The surface covered by this binder is mostly helical, a nonpolar strip of leucine, isoleucine, methionine and alanine edged with glutamate, glutamine and asparagine. It belongs to a ferric uptake regulator family protein from Lachnospiraceae; proteins of this family are typically metal-responsive regulators of transcription. The binder is a nanobody. Every structure here, and every gain, loss or neutral result, is a computational estimate, not a laboratory measurement.

Target sequence: MSQEERLQEIMKRLKENGYRITSQRKMLLEVILGNEHSSCKEIYFAAKQIDKKLGIATVYRTVQLLEDLELVKKEMAVQL

Starting binder sequence: QVQLVESGGGSVQAGGSLRLSCAASGSTSGIIITGWYRQAPGKQRELVAAILIAGGTYYADFVKGRFTISRDNAKNTVYLQMNSLKPEDTAVYYCKAISNDRSSPRRLQDYWGQGTQVTVSS

Backbone model:
Amino acid sequence: MSQEERLQEIMKRLKENGYRITSQRKMLLEVILGNEHSSCKEIYFAAKQIDKKLGIATVYRTVQLLEDLELVKKEMAVQL
Amino acid sequence: QVQLVESGGGSVQAGGSLRLSCAASGSTSGIIITGWYRQAPGKQRELVAAILIAGGTYYADFVKGRFTISRDNAKNTVYLQMNSLKPEDTAVYYCKAISNDRSSPRRLQDYWGQGTQVTVSS
Repeated sequence: MSQEERLQEIMKRLKENGYRITSQRKMLLEVILGNEHSSCKEIYFAAKQIDKKLGIATVYRTVQLLEDLELVKKEMAVQL
Repeated sequence: QVQLVESGGGSVQAGGSLRLSCAASGSTSGIIITGWYRQAPGKQRELVAAILIAGGTYYADFVKGRFTISRDNAKNTVYLQMNSLKPEDTAVYYCKAISNDRSSPRRLQDYWGQGTQVTVSS
């Protein structure tokens, strides 16, 4: 499955669960997909280079949401 | 390690076009974000455009509609097509890659090219 196909599947699952897909959320999902083994802090620093207004709490909430929906591996949130 | 080599800069009249290329070599499979930045004299380096792992593209407000970022994965090359150039676009343009190259597990690495000069005369 390509990363494009995976992104579309994740976005479909989020929409089905009542979540809005903003451009910031879509950008963040792409960064997360490239870095499932990186910490939330590393994901934040990479994504912030694209959107300087991004808050770290948004990254943590998004990763937690994806873990709760079983769309990514749980270990991401515990990596520092 | 990732090496980035920019090309395609030069001098052009206002209203003209240039196409910048950023060729990546080395351990390129870990690249998650490739972006173009620019720095004009006396200014800070600023994001121009980025392309992400699933193909999403993002543009700074000042360039939307005039520039297009694209990628050729077979050549490991990212392009910036710059149309309708203005004197204000004069700057050194830098390619940047962010990679999870795994030589330092769970860490992202930033790589920069040396830059290519773009000069737009009125």

Residues are numbered straight along each chain, not by an antibody scheme. In the starting model, CDR1 placed Ile32 and Ile33 against the target's Gly34, Asn35, Ala46 and Ile50. CDR2 lay along the target's Glu30, to which the backbones of Ala54, Gly55 and Gly56 hydrogen-bonded. CDR3 reached the target's Gln49 through Lys96, and Glu42 through Leu108.

**Ile53 to Phe**

Ile53, in CDR2, touched the target's Gln3 and Gly34. The mutation to Phe kept the residue nonpolar but made it larger and aromatic. The binder's grip on the target was thereby loosened, according to the prediction, and the starting design was retained. Phe53 met Gln3, Glu30, Leu33 and Gly34 of the target, but Ala54 lost its contact with Leu7 and Gly55 its backbone hydrogen bond to Glu30. The larger ring may have gained its contacts at its neighbours' expense.

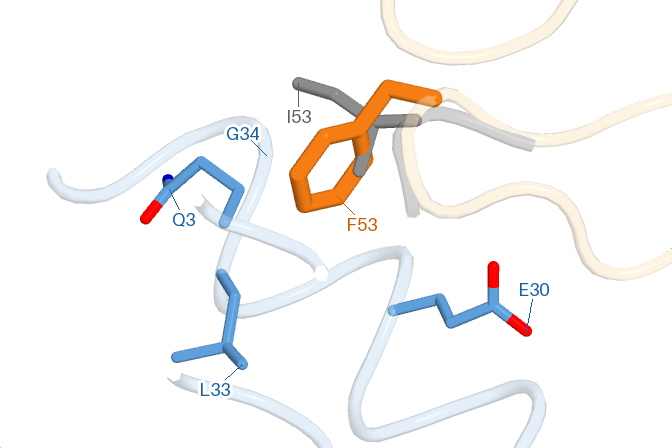
Close-up of Ile53 to Phe, with the old side chain gray, the new one orange, and the target's Gln3, Glu30, Leu33 and Gly34 blue. Only one of the repeated predictions is pictured each time, with dashes for its possible hydrogen bonds; the text counts only contacts that most of the models share.

**Ala54 to Leu, Ile98 to Leu, Arg106 to Gln, Leu108 to Asn**

Ala54 touched the target's Gln3, Leu7 and Glu30, and Ile98 touched Ala46. The side chain of Arg106 hydrogen-bonded to Gln79 and the backbone of His37, while Leu108 lay on Asn35 and Glu42. With all four mutations made, the starting design was outperformed as a predicted binder of the target, and the mutant became the best design so far. Leu54 added the target's Leu33 but lost the backbone bond to Glu30; Leu98 added Gln49. Gln106 made little contact, whereas Asn108 hydrogen-bonded to Glu42 through side chain and backbone alike. Added nonpolar bulk at 54 may have helped, but the four effects cannot be separated.

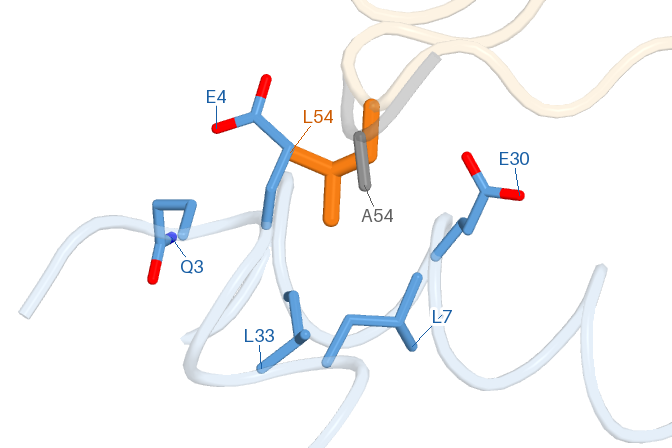
Close-up of Ala54 to Leu, with the target's Gln3, Glu4, Leu7, Glu30 and Leu33.

**Gly56 to Arg, Tyr58 to His, Pro105 to Ala, Arg107 to Tyr**

In CDR2, Gly56 gave a backbone hydrogen bond to the target's Glu30, and Tyr58 covered Met27 and Ile50 while its side chain bonded to the backbone of Met27. In CDR3, Pro105 and Arg107 lay only at the edge of the contact. Together these mutations were predicted to hurt binding badly, and none was kept. The model no longer placed the binder reliably, so there were no new contacts to read, and the loss cannot be assigned to any one mutation.

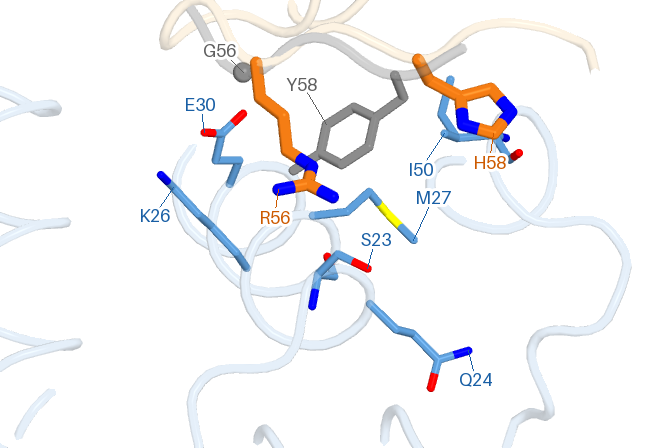
Close-up of Tyr58 to His and Gly56 to Arg, with the target's Ser23, Gln24, Lys26, Met27, Glu30 and Ile50.

**Leu54 to Phe**

Leu54 touched the target's Gln3, Leu7, Glu30 and Leu33. Once Phe was introduced, the predicted interaction persisted essentially unaltered, and Leu54 stayed in the best design so far. Phe54 kept all four contacts, added Glu4 and regained a backbone hydrogen bond to Glu30. Both side chains are large and nonpolar, which probably explains why they were interchangeable here.

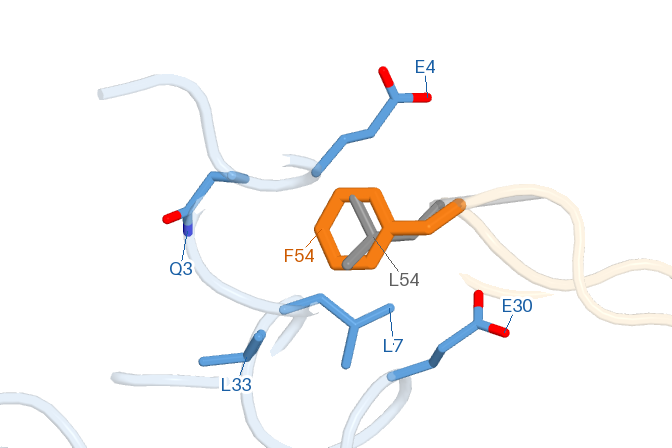
Close-up of Leu54 to Phe, with the target's Gln3, Glu4, Leu7, Glu30 and Leu33.

**Ile32 to Val**

Ile32, in CDR1, rested on the target's Gly34. As a variant of the best design so far, the Val32 mutant was predicted to be a weaker binder, and Ile32 was retained. Val32 touched the target's Asn35 instead. Asn100 gained a hydrogen bond to Ser38, but Asn108 lost its backbone bond to Glu42. The shorter side chain probably filled the space beside Gly34 less well.

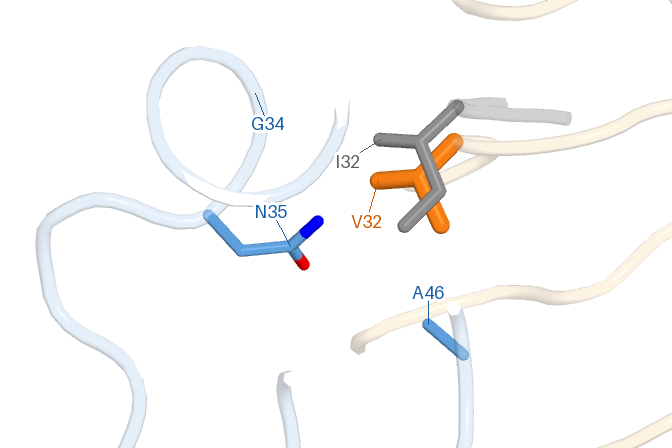
Close-up of Ile32 to Val, with the target's Gly34, Asn35 and Ala46.

**Leu52 to Phe, Leu54 to Val, Tyr58 to Trp, Asn100 to Ile**

Leu52 lay on the target's Met27, Glu30 and Ile50; Leu54 on Gln3, Leu7, Glu30 and Leu33; Tyr58 on Met27 and Ile50. Asn100 only skirted Gly34 and Asn35. The combined mutations loosened the predicted grip on the target severely, and the best design so far was unchanged. No dependable binding arrangement emerged. Several side chains changed size at once, so a poorer fit is plausible, but the culprit is unknown.

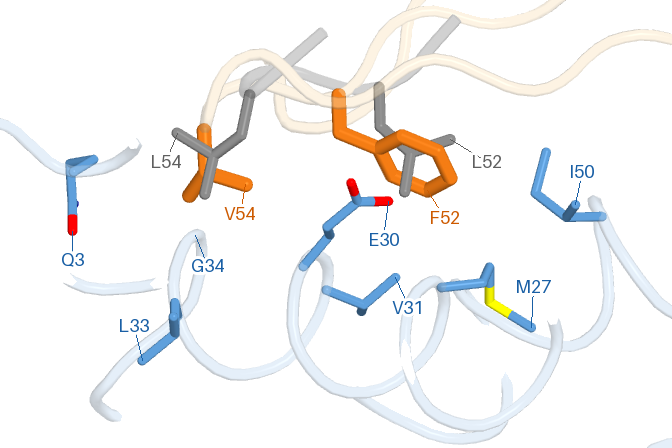
Close-up of Leu54 to Val and Leu52 to Phe, with the target's Gln3, Met27, Glu30, Val31, Leu33, Gly34 and Ile50.

**Asp110 to Glu**

Asp110, in CDR3, hydrogen-bonded to the target's Gln49. With Glu in its place, the mutant was predicted to be the better binder of the target, and it replaced the best design so far. Glu110 kept the bond to Gln49 and also touched Phe45. Nearby, Arg102 gained a hydrogen bond to His37, while Asn108 touched Phe45 and bonded to the backbone of Glu42 through its side chain rather than its own backbone. The longer side chain probably reached further while keeping its acidic group.

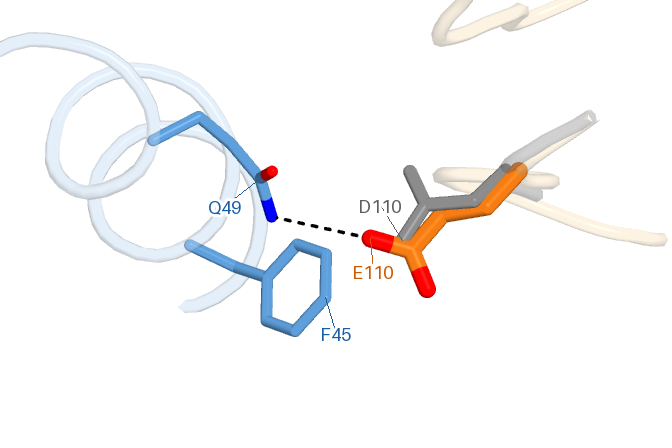
Close-up of Asp110 to Glu, with the target's Phe45 and Gln49.

**Asn100 to Asp**

Asn100, in CDR3, hydrogen-bonded to the target's Asn35. Its mutation to Asp was predicted to hurt binding, and Asn100 was kept. Asp100 came only loosely near Asn35 and Ser38, although Arg107 gained a hydrogen bond to Ser38. The two side chains are similar in size, so the negative charge is the likelier reason for the poorer fit.

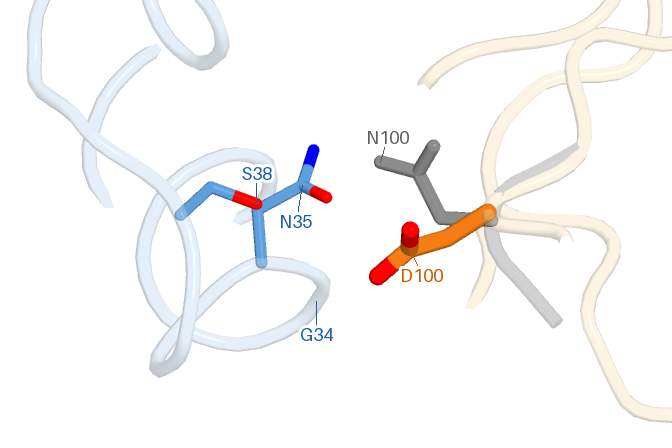
Close-up of Asn100 to Asp, with the target's Gly34, Asn35 and Ser38.

**Gly55 to Asn, Tyr58 to Leu, Leu98 to Gln, Arg102 to Tyr**

The backbone of Gly55 hydrogen-bonded to the target's Glu30, Tyr58 covered Ile50, Leu98 touched Ala46, and Arg102 both touched and hydrogen-bonded to His37. Once the four mutations were introduced, the predicted interaction weakened drastically, and all were dropped. The binder could not be positioned with confidence, and this mutant alone could not show which change mattered most.

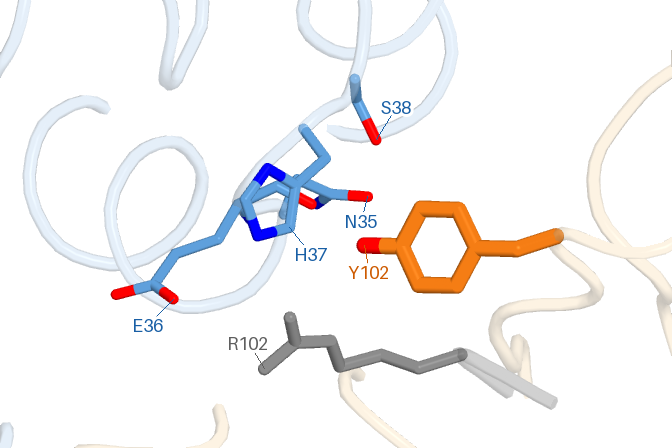
Close-up of Arg102 to Tyr, laid onto the earlier design's pose, with the target's Asn35, Glu36, His37 and Ser38.

**Tyr58 to Leu**

Here one of those mutations was made alone, removing the ring that covered the target's Ile50. As a variant of the best design so far, the Leu58 mutant was predicted to be a far weaker binder, and Tyr58 stayed. Again the model offered no trustworthy placement. Since Leu is itself nonpolar, greasiness alone was apparently not enough; the aromatic ring, the hydroxyl or both seem to matter.

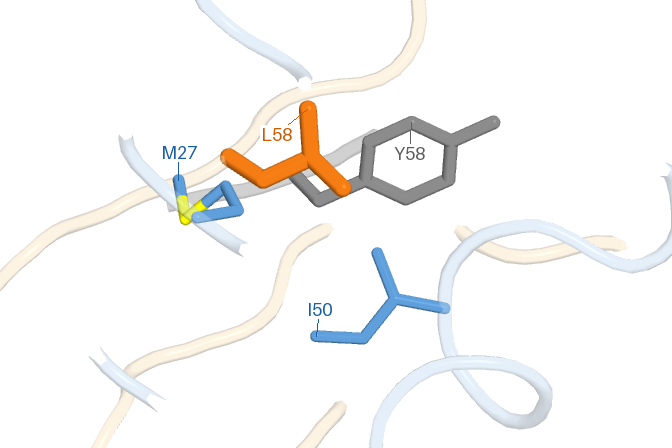
Close-up of Tyr58 to Leu, with the target's Met27 and Ile50.

**Ile53 to Phe, in the current background**

This mutation had been tried on the starting design. Now Ile53 merely grazed the target's Gly34. The change to Phe tightened the predicted grip on the target, and the mutant became the best design so far. Phe53 covered Leu33 and Gly34, and the side chain of Asn100 gained a hydrogen bond to the backbone of Gly34. The ring probably buried more nonpolar surface, this time without costing its neighbours their contacts. Which earlier mutation made the difference is not known.

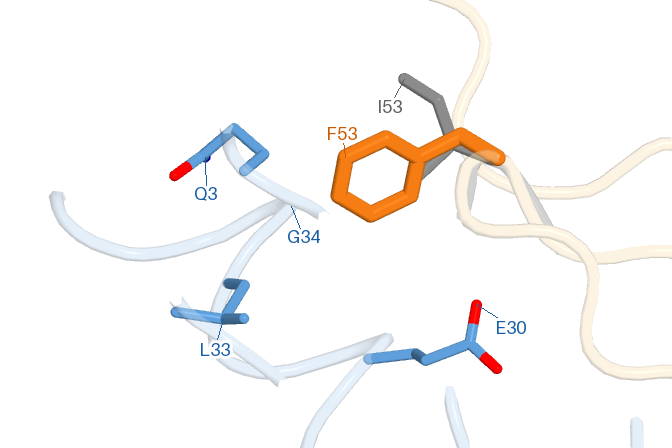
Close-up of Ile53 to Phe, with the target's Gln3, Glu30, Leu33 and Gly34.

**Ile33 to Trp, Leu54 to Arg, Asn100 to Tyr, Glu110 to Tyr**

Ile33 sat on the target's Ala46 and Ile50, and Leu54 on Gln3, Leu7 and Glu30. Asn100 hydrogen-bonded to Asn35 and the backbone of Gly34; Glu110 touched Phe45 and bonded to Gln49. With these mutations in place, the mutant was predicted to be much the poorer binder, and the best design so far stood. No firm arrangement was found, and the four losses cannot be told apart.

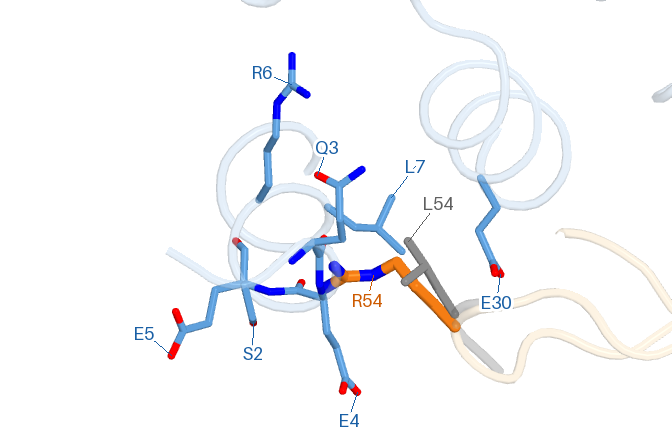
Close-up of Leu54 to Arg, laid onto the earlier design's pose, with the target's Ser2, Gln3, Glu4, Glu5, Arg6, Leu7 and Glu30.

**Tyr58 to Ala**

Tyr58 still covered the target's Ile50. Cutting it back to Ala was predicted to hurt binding, and the mutation was not adopted. Ala58 scarcely reached Ile50, probably because it was too small. Asn108 also exchanged its contacts with Phe45 and the backbone of Glu42 for a hydrogen bond to Asn35. The contacts do not explain why Ala was less damaging than Leu.

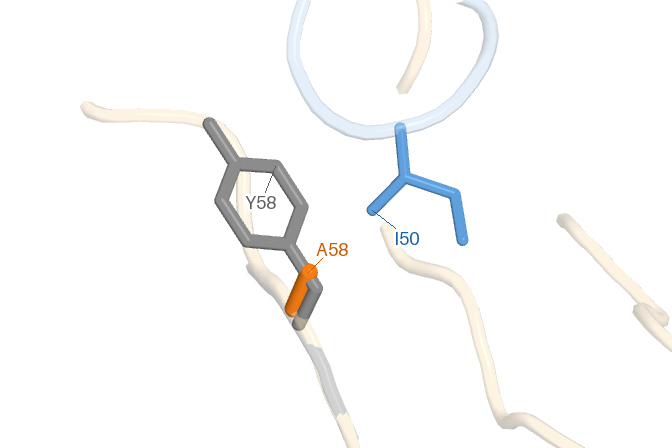
Close-up of Tyr58 to Ala, with the target's Ile50.

**Leu54 to Lys**

Leu54 touched the target's Gln3, Leu7 and Glu30, with a backbone hydrogen bond to Glu30. Once Lys was introduced, the predicted interaction weakened greatly, and Leu54 was retained. The binder's position became uncertain. A positive charge was probably a poor replacement for a nonpolar side chain beside Leu7, even with Glu30 close by.

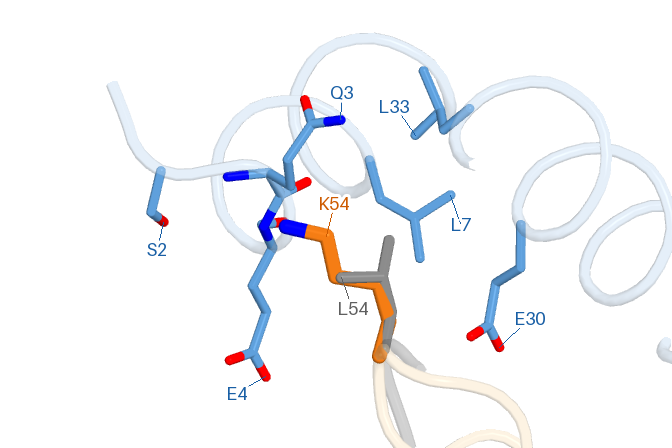
Close-up of Leu54 to Lys, laid onto the earlier design's pose, with the target's Ser2, Gln3, Glu4, Leu7, Glu30 and Leu33.

**Ile32 to Pro, Ile33 to Val, Leu54 to Asn, Leu98 to Val**

These four residues supplied nonpolar contacts: Ile32 to the target's Gly34, Ile33 to Ala46 and Ile50, Leu54 to Gln3, Leu7 and Glu30, and Leu98 to Ala46 and Gln49. As a variant of the best design so far, the mutant was predicted to be a far weaker binder, and nothing was carried forward. No reliable pose remained. Reduced nonpolar contact is a reasonable suspicion, but the shares are unknown.

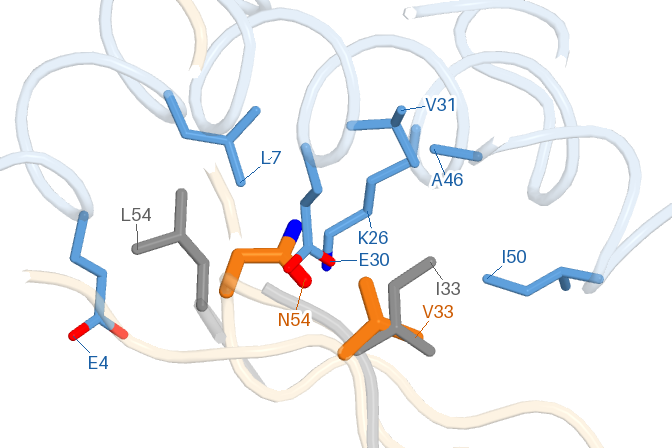
Close-up of Leu54 to Asn and Ile33 to Val, laid onto the earlier design's pose, with the target's Glu4, Leu7, Lys26, Glu30, Val31, Ala46 and Ile50.

**Gly56 to Leu**

The backbone of Gly56 hydrogen-bonded to the target's Glu30. Its mutation to Leu loosened the predicted grip on the target, and Gly56 was kept. Leu56 lay on Lys26 and Met27, but the bond to Glu30 was gone. Asn108 also lost Phe45 and the backbone of Glu42, gaining a bond to Asn35. The new side-chain contacts probably did not repay what was lost.

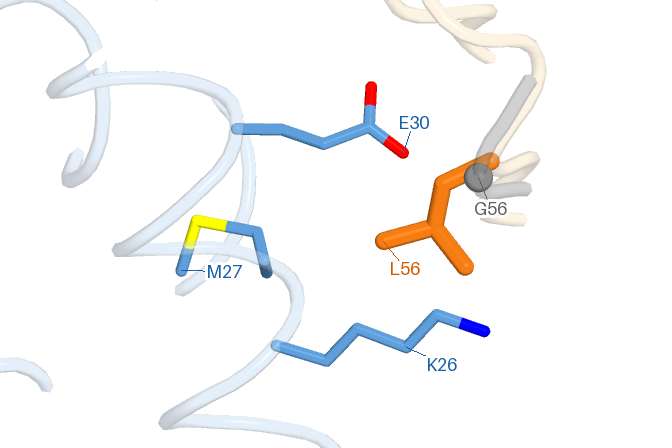
Close-up of Gly56 to Leu, with the target's Lys26, Met27 and Glu30.

**Leu52 to Asn, Gly56 to Val, Tyr58 to Val, Asn100 to Ser**

Leu52 lay on the target's Glu30 and Ile50, Gly56 bonded to Glu30 through its backbone, Tyr58 covered Ile50, and Asn100 bonded to Asn35 and the backbone of Gly34. With all four changed, the best design so far remained the better binder by a wide predicted margin. The model lost any clear binding mode, and the damage cannot be divided among the mutations.

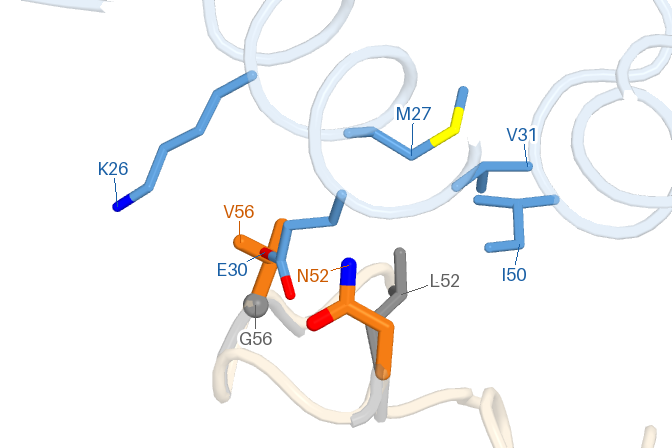
Close-up of Leu52 to Asn and Gly56 to Val, laid onto the earlier design's pose, with the target's Lys26, Met27, Glu30, Val31 and Ile50.

**Leu52 to Gly, Gly55 to Ala, Lys96 to Pro, Leu98 to Val**

Leu52 touched the target's Glu30 and Ile50, the backbone of Gly55 bonded to Glu30, Lys96 hydrogen-bonded to Gln49, and Leu98 touched Ala46 and Gln49. These mutations together were predicted to hurt binding severely, and all were rejected. No credible placement was recovered. Pro could not have replaced the side-chain bond of Lys96, but its share of the loss is untested.

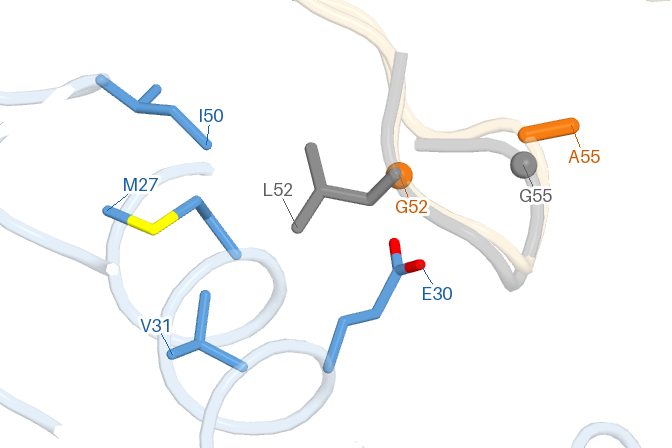
Close-up of Leu52 to Gly and Gly55 to Ala, laid onto the earlier design's pose, with the target's Met27, Glu30, Val31 and Ile50.

**The final design**

The overall best was the design carrying Phe53, Leu54, Leu98, Gln106, Asn108 and Glu110, predicted to bind far better than the start.

Final binder sequence: QVQLVESGGGSVQAGGSLRLSCAASGSTSGIIITGWYRQAPGKQRELVAAILFLGGTYYADFVKGRFTISRDNAKNTVYLQMNSLKPEDTAVYYCKALSNDRSSPQRNQEYWGQGTQVTVSS

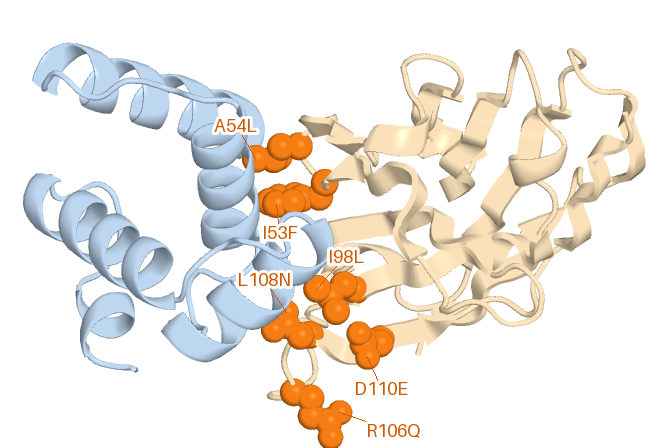
The whole final complex, with the target pale blue, the binder pale orange, and the side chains that differ from the start shown as orange spheres.

**What this target wants from a binder**

The predictions favored a nonpolar CDR2 lying across the target's helices. Position 54 wanted a large nonpolar side chain beside the target's Leu7 and Glu30: Leu and Phe served equally, and Lys failed. Position 58 wanted Tyr over Ile50, since Ala was worse and Leu far worse. Phe at 53 suited Leu33 and Gly34, but only in the later background. Gly56 was better left alone than changed to Leu, probably for its backbone bond to Glu30.

In CDR1, Ile32 was preferred to Val beside Gly34. In CDR3, position 100 favored neutral Asn over charged Asp near Gly34 and Asn35, while position 110 favored Glu over Asp, reaching Gln49 and Phe45. Leu98 and Asn108 arrived in a group that helped, so their separate worth is unproven. Ile33, Leu52, Gly55 and Lys96 were changed only within failed combinations; keeping them is prudent, not demonstrated. Above all, the predictions advised against a positive charge at 54, the loss of Tyr58, and changing several contact residues at once.